A binder for this site on the DUF3108 domain-containing protein from Hyphomicrobiales faced a mixed chemical problem. Strands and loops presented aromatic rings among small polar residues, charges and backbone groups, and any polar group that a binder shields from water needs a new partner. All structures and binding effects described here were predicted by computer, not measured.

Target sequence: MKKLIALTLLAAGLAGPVSAEPMNGKELSGFMSSNGKSMRFSAGSVASFSGGKVTMKHQGSAALTGTYSVSSKGVVTMKLSDGSQHAFRVEKEKKSGSYPYELTYTKGPYRGRSFTFK

Starting minibinder, 92 residues: SEEERANKEIVRLLREMFKEPEAGKALRRAGRAIRKAANNKAAIKVLLRAIRKAAKYSKRARRLLKIVENDPELAENALMIFFPIIHRLESQ

Co-folded model of the target and the binder:
């Protein structure tokens, strides 16, 4: 696409591998099975996902509990004890830093916002 | 760690600011504007502007500004902390 060629200007060792691709369903399911047990967000929230159950603890608030599932299209959906419903995707960031994963909400009160975690 | 301590202080300051008349008004206005922000960087700018405005009326806002205004990572953390708080308040 000729309009994207200006984008290819990034060629110079820009190879900064911008891993902007969200995980597909298989990747996300495996990730949730291993890494989802303890997600620690840079702002101090902690989430755990195990056996279809989720606990979400934001600092300064009571923990929320609920259920989640992982779709074949790479989306986690969850229903929390406060009645809220959320959906999100996950991608691995390759930039340097302490928080190599990024969660982006696609449904719910935080829709369109992204948060980094480890 | 220092980051964990800073995050806890940010939580405390934001929760107290929401209880103050002028600072709380600034933060709630910021919450509405942040939902329209194109990306997190823009959202952080809106939040920082609200904290600066609140600092005219609030010692807690001045303290929060000192923590985040020159630390991009802590400013992003403040945004992440801000969202659950404002969402909870709007649900009441």
């Amino acid at each position: 696409m000729k309009k994207l060629i200006a984008l290819t200007l990034l060629a110079a060792g820009l190879a900064g591998p911008v891993s902007a691709e969200p995980m597909n369903g298989k990747e996300l399911s495996g990730f949730m099975s291993s890494n989802g047990k303890s997600m620690r967000f840079s702002a101090g929230s902690v989430a755990s996902f195990s056996g279809g159950k989720v606990t979400m603890k934001h600092q300064g608030s009571a923990a929320l509990t609920g259920t989640y599932s992982v779709s074949s299209k790479g989306v986690v959906t969850m229903k929390l004890s406060d009645g809220s419903q959320h959906a999100f995707r996950v991608e691995k960031e390759k930039k340097s830093g302490s928080y190599p994963y990024e969660l982006t909400y696609t449904k719910g009160p935080y829709r369109g916002r992204s948060f980094t975690f480890k | 760690s220092e980051e964990e301590r800073a995050n806890k202080e940010i939580v405390r300051l934001l929760r107290e600011m929401f209880k103050e008349p002028e600072a709380g008004k600034a933060l709630r206005r910021a919450g509405r504007a942040i939902r329209k922000a194109a990306n997190n960087k823009a959202a952080i700018k809106v939040l920082l502007r609200a904290i600066r405005k609140a600092a005219k009326y609030s010692k807690r806002a001045r303290r929060l500004l000192k923590i985040v205004e020159n630390d991009p990572e802590l400013a992003e953390n403040a945004l992440m902390i801000f969202f659950p708080i404002i969402h909870r308040l709007e649900s009441q």

Each variant was made from the running best and compared with it. Substitutions were always in the binder and were carried forward only where stated.

The first variant combined Ile34 to Arg, Asn39 to Asp and Met80 to Ile, and predicted affinity fell sharply. Met80, in helix 5, had rested against target Ala43 and Phe115, while the other two only grazed target Arg113. The variant could not be placed reliably on the target, so its contacts were unknown.

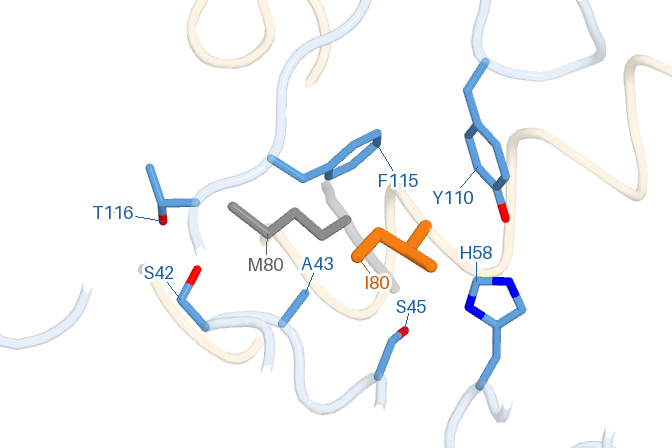
Met80 to Ile near target Ala43 and Phe115, with the old side chain gray, the new one orange and target residues blue. Throughout, dashed lines are the polar contacts of just the one model drawn; the discussion ignores those that don't recur across predictions.

With Glu3 to Ala, Ala37 to Asp and binder Ala43 to Gly, computed binding went down. Glu3, in helix 1, had hydrogen-bonded to target Tyr99, which an alanine side chain cannot do. The backbone of loop residue Ala37 had bonded to target Arg113, and glycine may have loosened helix 3 nearby. No dependable complex emerged to distinguish these effects.

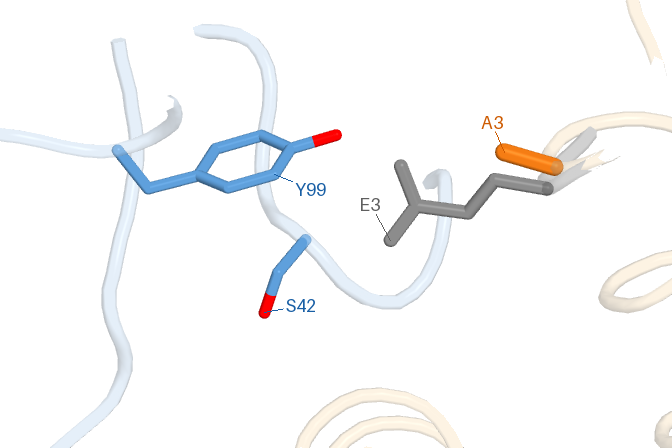
Glu3 to Ala beside target Ser42 and Tyr99.

Asn77 to Val, alone, was expected to reduce affinity. This helix 5 amide had hydrogen-bonded to both the backbone and side chain of target Ser42. Valine can form neither bond, a likely explanation, although its placement was uncertain.

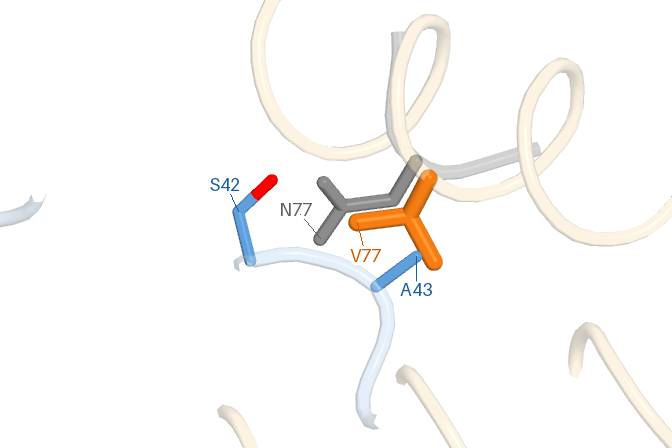
Asn77 to Val, overlaid on the earlier complex, with target Ser42 and Ala43.

Predicted affinity was lower after Asn7 to His, Ile34 to Gln and Pro84 to Gln. Asn7, in helix 1, had bonded to the backbone of target Ser42, and Pro84, in helix 5, had leaned on target His58. Disturbing either could have mattered, but the new arrangement was unresolved.

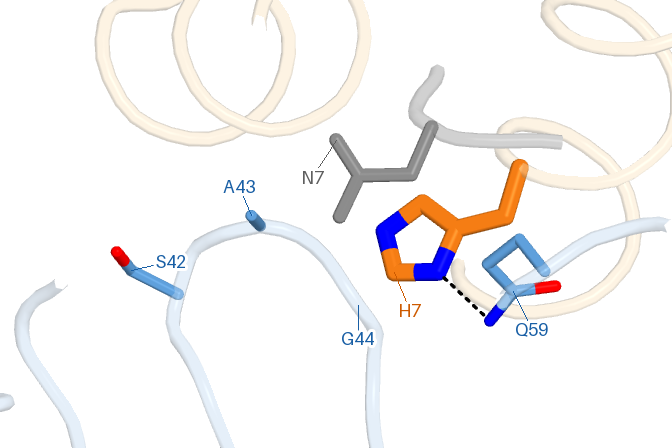
Asn7 to His near target Ser42, Ala43 and Gln59.

Pairing Lys8 to Leu with Met80 to Phe reduced predicted binding. Lys8 had only brushed target Gln59, whereas Met80 had lain against target Ala43 and Phe115. Without a trustworthy model of the complex, the loss could not be assigned to either substitution.

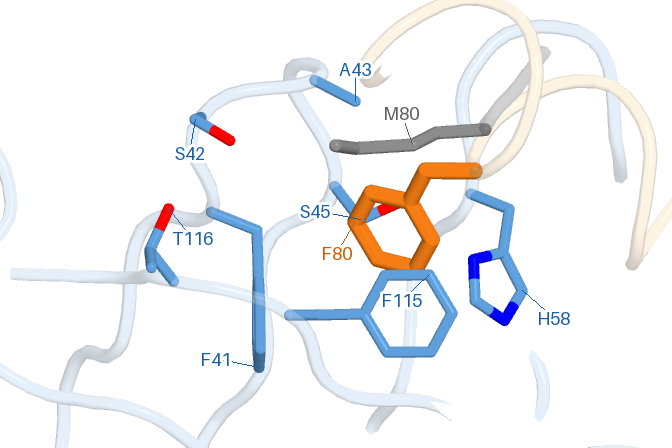
Met80 to Phe among target Phe41, Ala43 and Phe115.

Asn40 to Tyr, Met80 to Val and His87 to Ile together sent computed binding far down. All three replaced contact residues: besides the Met80 packing, Asn40 in helix 3 had bonded to the backbone of target Ser114, and His87 in helix 5 had met target Pro109 and Tyr110. Where their replacements sat remained unclear.

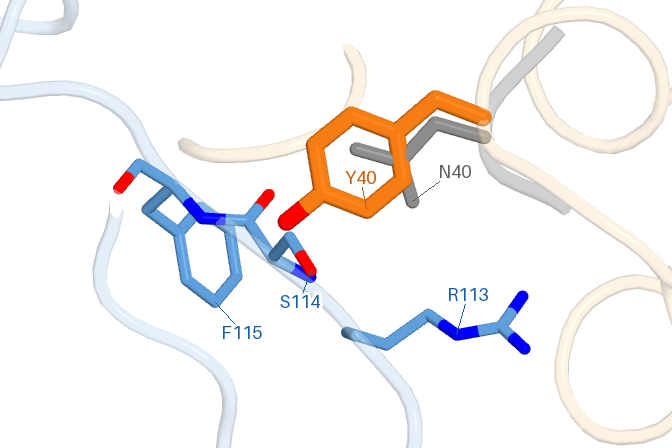
Asn40 to Tyr, overlaid on the earlier complex, with target Arg113, Ser114 and Phe115.

For Glu73 to His, Met80 to Tyr and Pro84 to Ile, all in helix 5, predicted affinity was much higher, and this variant became the running best. Tyr80 kept methionine's partners, added target Phe41, Tyr105 and Tyr110, and hydrogen-bonded to Tyr105, suggesting that a ring suited this aromatic cluster. His73 reached target Tyr99, where glutamate had lacked a steady partner, and Ile84 stayed against target His58. Elsewhere, binder Arg88 met target Ser61 and binder Val11 left target Gln59. No single substitution could be credited.

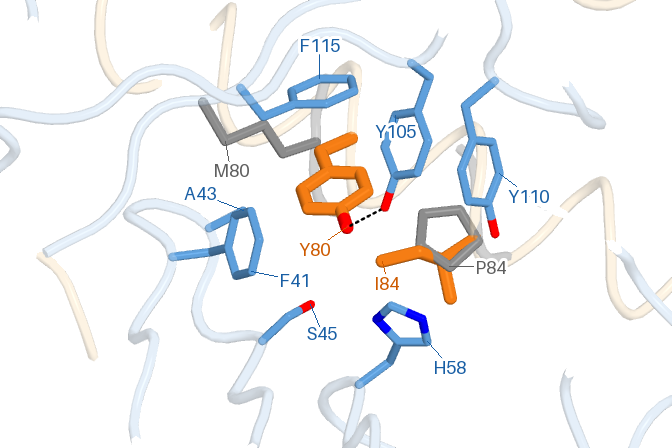
Met80 to Tyr and Pro84 to Ile with target Phe41, His58, Tyr105, Tyr110 and Phe115.

Phe83 to Lys made predicted affinity fall steeply. The helix 5 ring had lain against target Tyr110 and Arg113. No reliable complex was obtained, but a positive charge beside that arginine was probably a poor exchange for nonpolar packing.

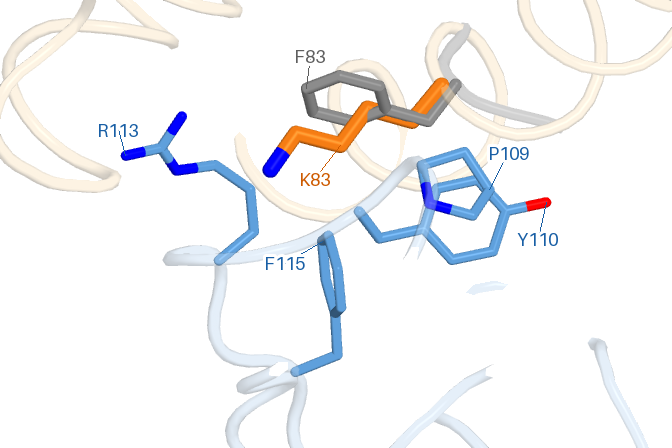
Phe83 to Lys, overlaid on the earlier complex, near target Tyr110 and Arg113.

Asn40 to Tyr, Glu76 to Asp and Phe83 to Met were jointly expected to reduce affinity greatly. The variant gave up both the amide that bonded to target Ser114 and the ring beside target Tyr110, while Glu76 had been only marginally involved. Its binding geometry was uncertain, leaving the cause open.

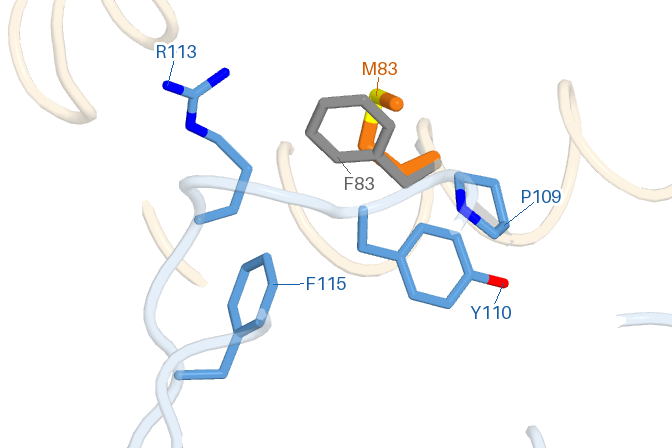
Phe83 to Met, overlaid on the earlier complex, near target Pro109, Tyr110 and Arg113.

Tyr80 to Phe left predicted binding essentially unchanged, and the running best kept tyrosine. Phenylalanine retained target Phe41, Ala43 and Phe115 and added Ser45, but lost Tyr105 and Tyr110. The hydroxyl and its hydrogen bond therefore seemed dispensable. The earlier loss with Phe80 may have reflected the accompanying Leu8 or the different neighbours in helix 5.

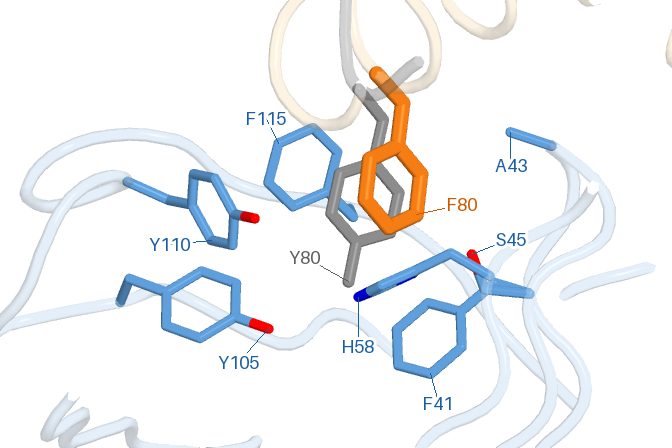
Tyr80 to Phe among target Phe41, Ser45, Tyr105 and Phe115.

Computed binding went down with Asn40 to Ala, Leu79 to Ala and Tyr80 to Glu. Of tyrosine's target partners, Glu80 kept only Phe115, and Ala40 lost the bond to target Ser114. A carboxylate plausibly suited the aromatic cluster poorly, and a new salt bridge from binder Arg88 to target Asp82 evidently did not offset the losses.

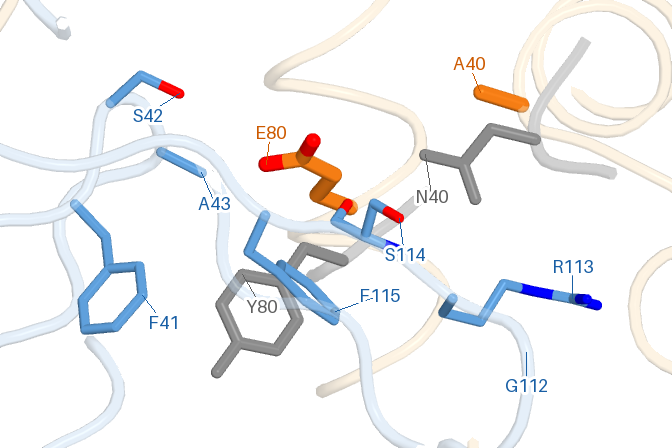
Tyr80 to Glu and Asn40 to Ala with target Phe41, Ser114 and Phe115.

Lys8 to Arg, in helix 1, improved predicted binding and joined the running best. Both side chains only skimmed target Gln59, so the contacts did not explain the gain.

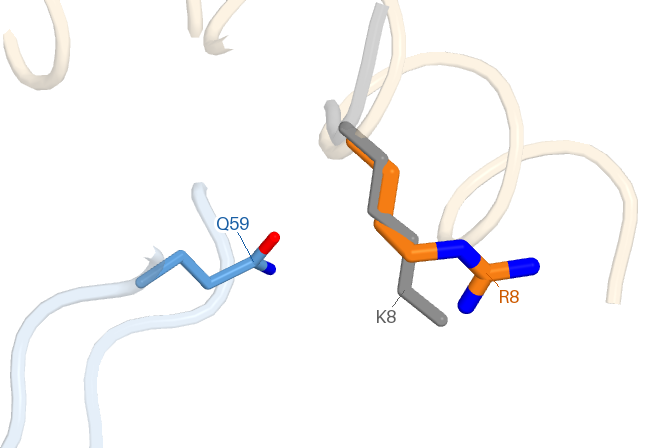
Lys8 to Arg beside target Gln59.

After Arg35 to Val, in helix 2, predicted affinity was lower. Either residue made only glancing contact with target Arg113, but binder Tyr80 lost its packing against target Tyr105 and Tyr110. The effect may have been indirect, since valine favors helices less than arginine does.

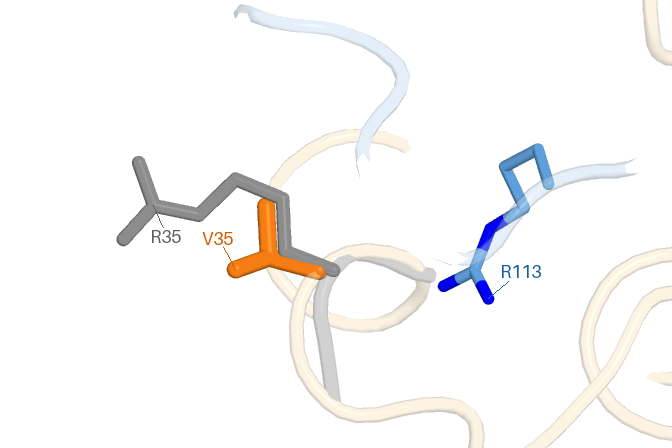
Arg35 to Val near target Arg113, with the old binder overlaid on the new complex.

Predicted affinity fell with Ala38 to Met, Glu76 to Lys and Tyr80 to Met. Lys76 gained a salt bridge to target Glu102, and loop residue Met38 stayed peripheral. Met80 held target Phe41, Ala43 and Phe115 but not Tyr105 or Tyr110. Because phenylalanine had tolerated similar losses, the missing ring or the other substitutions seemed likelier causes than the missing hydrogen bond.

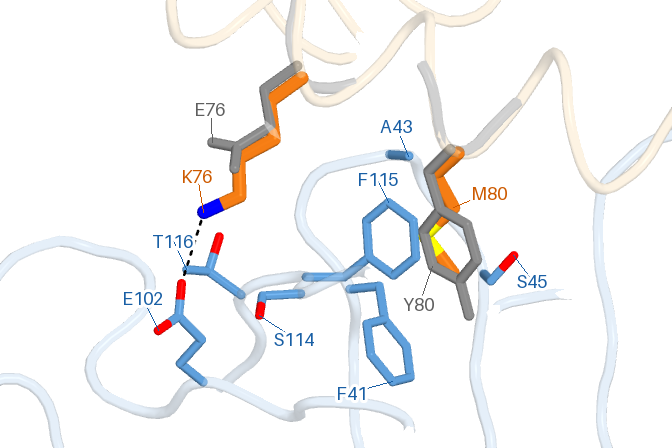
Tyr80 to Met and Glu76 to Lys with target Phe41, Glu102 and Phe115.

Combining Arg15 to Asn, Arg35 to Glu and Tyr80 to Arg greatly reduced predicted binding. Asn15 lost arginine's bond to the backbone of target Gly60. Arg80 left most of the aromatic cluster, keeping target Phe115 and bonding to the backbone of target Ser114. The binder shifted, and its Ala37 and Asn40 lost their hydrogen bonds to that strand.

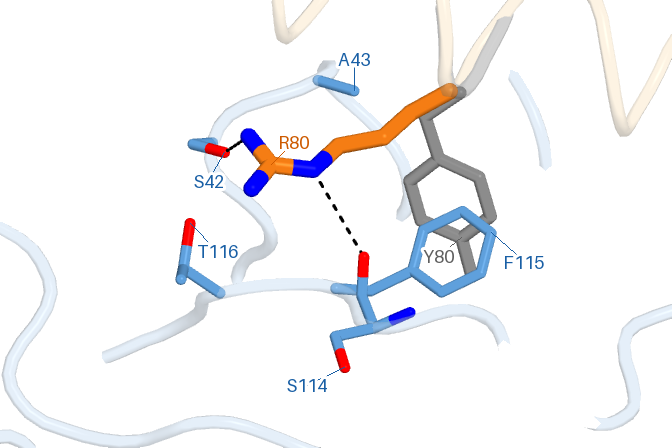
Tyr80 to Arg near target Ser114 and Phe115, with the old binder overlaid on the new complex.

With Asn7 to Trp, Ile34 to Trp and Phe83 to Asp, predicted affinity was far lower. Asn7 had bonded to target Ser42, and the Ile34 backbone to target Arg113. Bulky rings could have crowded those sites, while aspartate removed nonpolar surface beside target Tyr110, but no credible complex was available to check this.

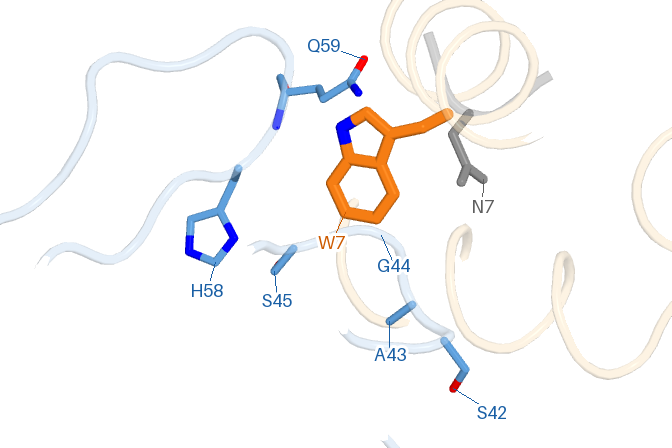
Asn7 to Trp near target Ser42, Ala43 and His58.

His87 to Leu, by itself, drove computed binding sharply down. Leucine kept target Tyr110 but lost Pro109. Farther away, binder Ala37 and Asn40 lost their hydrogen bonds, and Tyr80 parted from target Phe41. The flat, polar imidazole may thus have helped seat the whole interface.

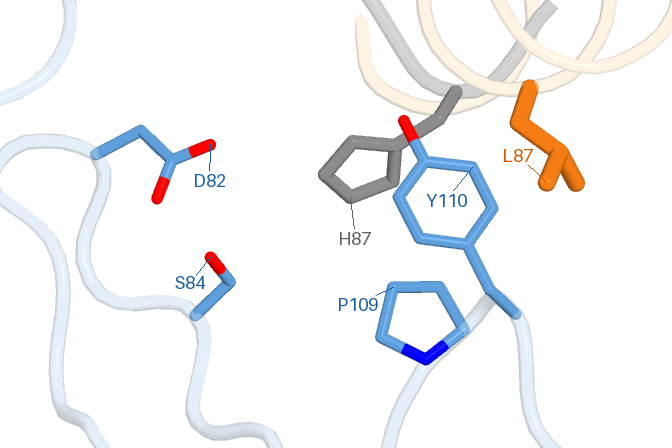
His87 to Leu beside target Pro109 and Tyr110.

Glu3 to Tyr with Ile34 to Ala was expected to reduce affinity substantially. Ala34 preserved the backbone bond to target Arg113, but Tyr3 lost glutamate's hydrogen bond to target Tyr99, and binder His73 also left that ring. This pointed toward position 3, though a smaller residue at 34 might also have weakened the binder's fold.

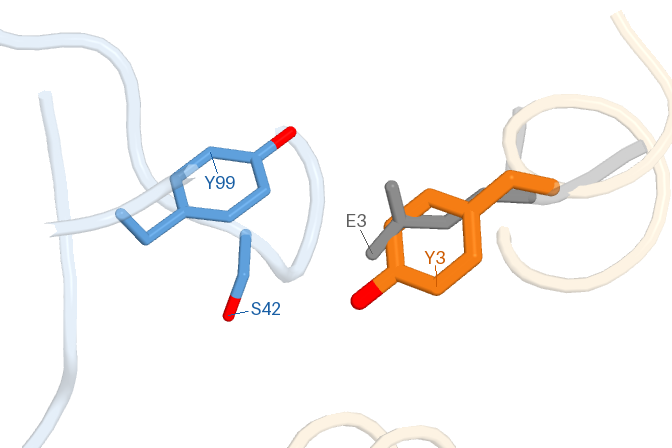
Glu3 to Tyr near target Ser42 and Tyr99, with the old binder overlaid on the new complex.

On making Phe83 to Leu and Ser91 to Leu, predicted affinity rose greatly, and both entered the running best. Leu83 maintained the packing against target Tyr110 and Arg113, so a ring appeared unnecessary there. Leu91 reached target Asp82, where serine had made no lasting contact, extending the footprint of helix 5. Their contributions were not separated.

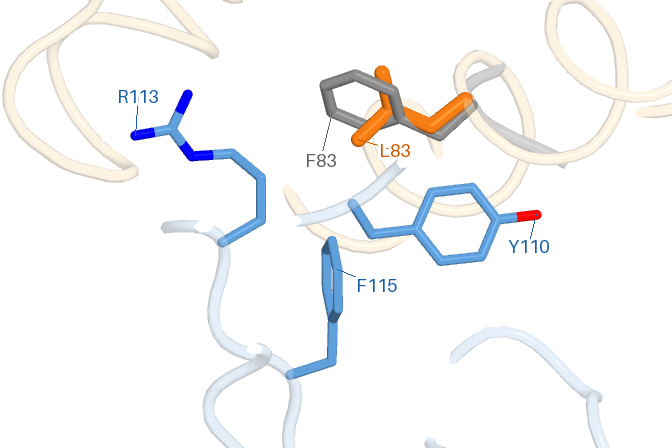
Phe83 to Leu with target Tyr110, Arg113 and Phe115.

The overall best design carried Lys8 to Arg, Glu73 to His, Met80 to Tyr, Phe83 to Leu, Pro84 to Ile and Ser91 to Leu. Its predicted affinity was far higher than that of the starting design, and its interface was modelled with confidence.

Final sequence: SEEERANREIVRLLREMFKEPEAGKALRRAGRAIRKAANNKAAIKVLLRAIRKAAKYSKRARRLLKIVENDPHLAENALYIFLIIIHRLELQ

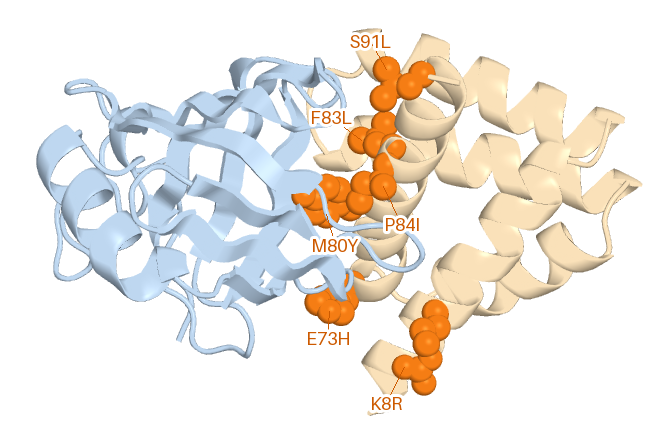
The final complex, with the target pale blue, the binder pale orange and side chains that differ from the start as orange spheres.

Overall, the predictions favored an interface carried by binder helix 5. They preferred an aromatic residue at 80, either Tyr or Phe, against target Phe41, Ala43 and Phe115; a nonpolar Leu or Phe at 83 against target Tyr110 and Arg113; Asn77 bonded to target Ser42; and His87 against target Pro109 and Tyr110. Binder His73, Ile84 and Leu91 supplied packing but were favored only in combinations, while arginines at 8 and 35 were preferred despite little direct contact.

Around that helix, the predictions supported keeping binder Glu3, Asn7 and Asn40 as hydrogen-bond partners for target Tyr99 and the backbones of target Ser42 and Ser114, although none was changed alone. They disfavored aliphatic replacements for binder Asn77 or His87, and every variant with a charge at binder position 80 or 83, even one that gained a salt bridge elsewhere.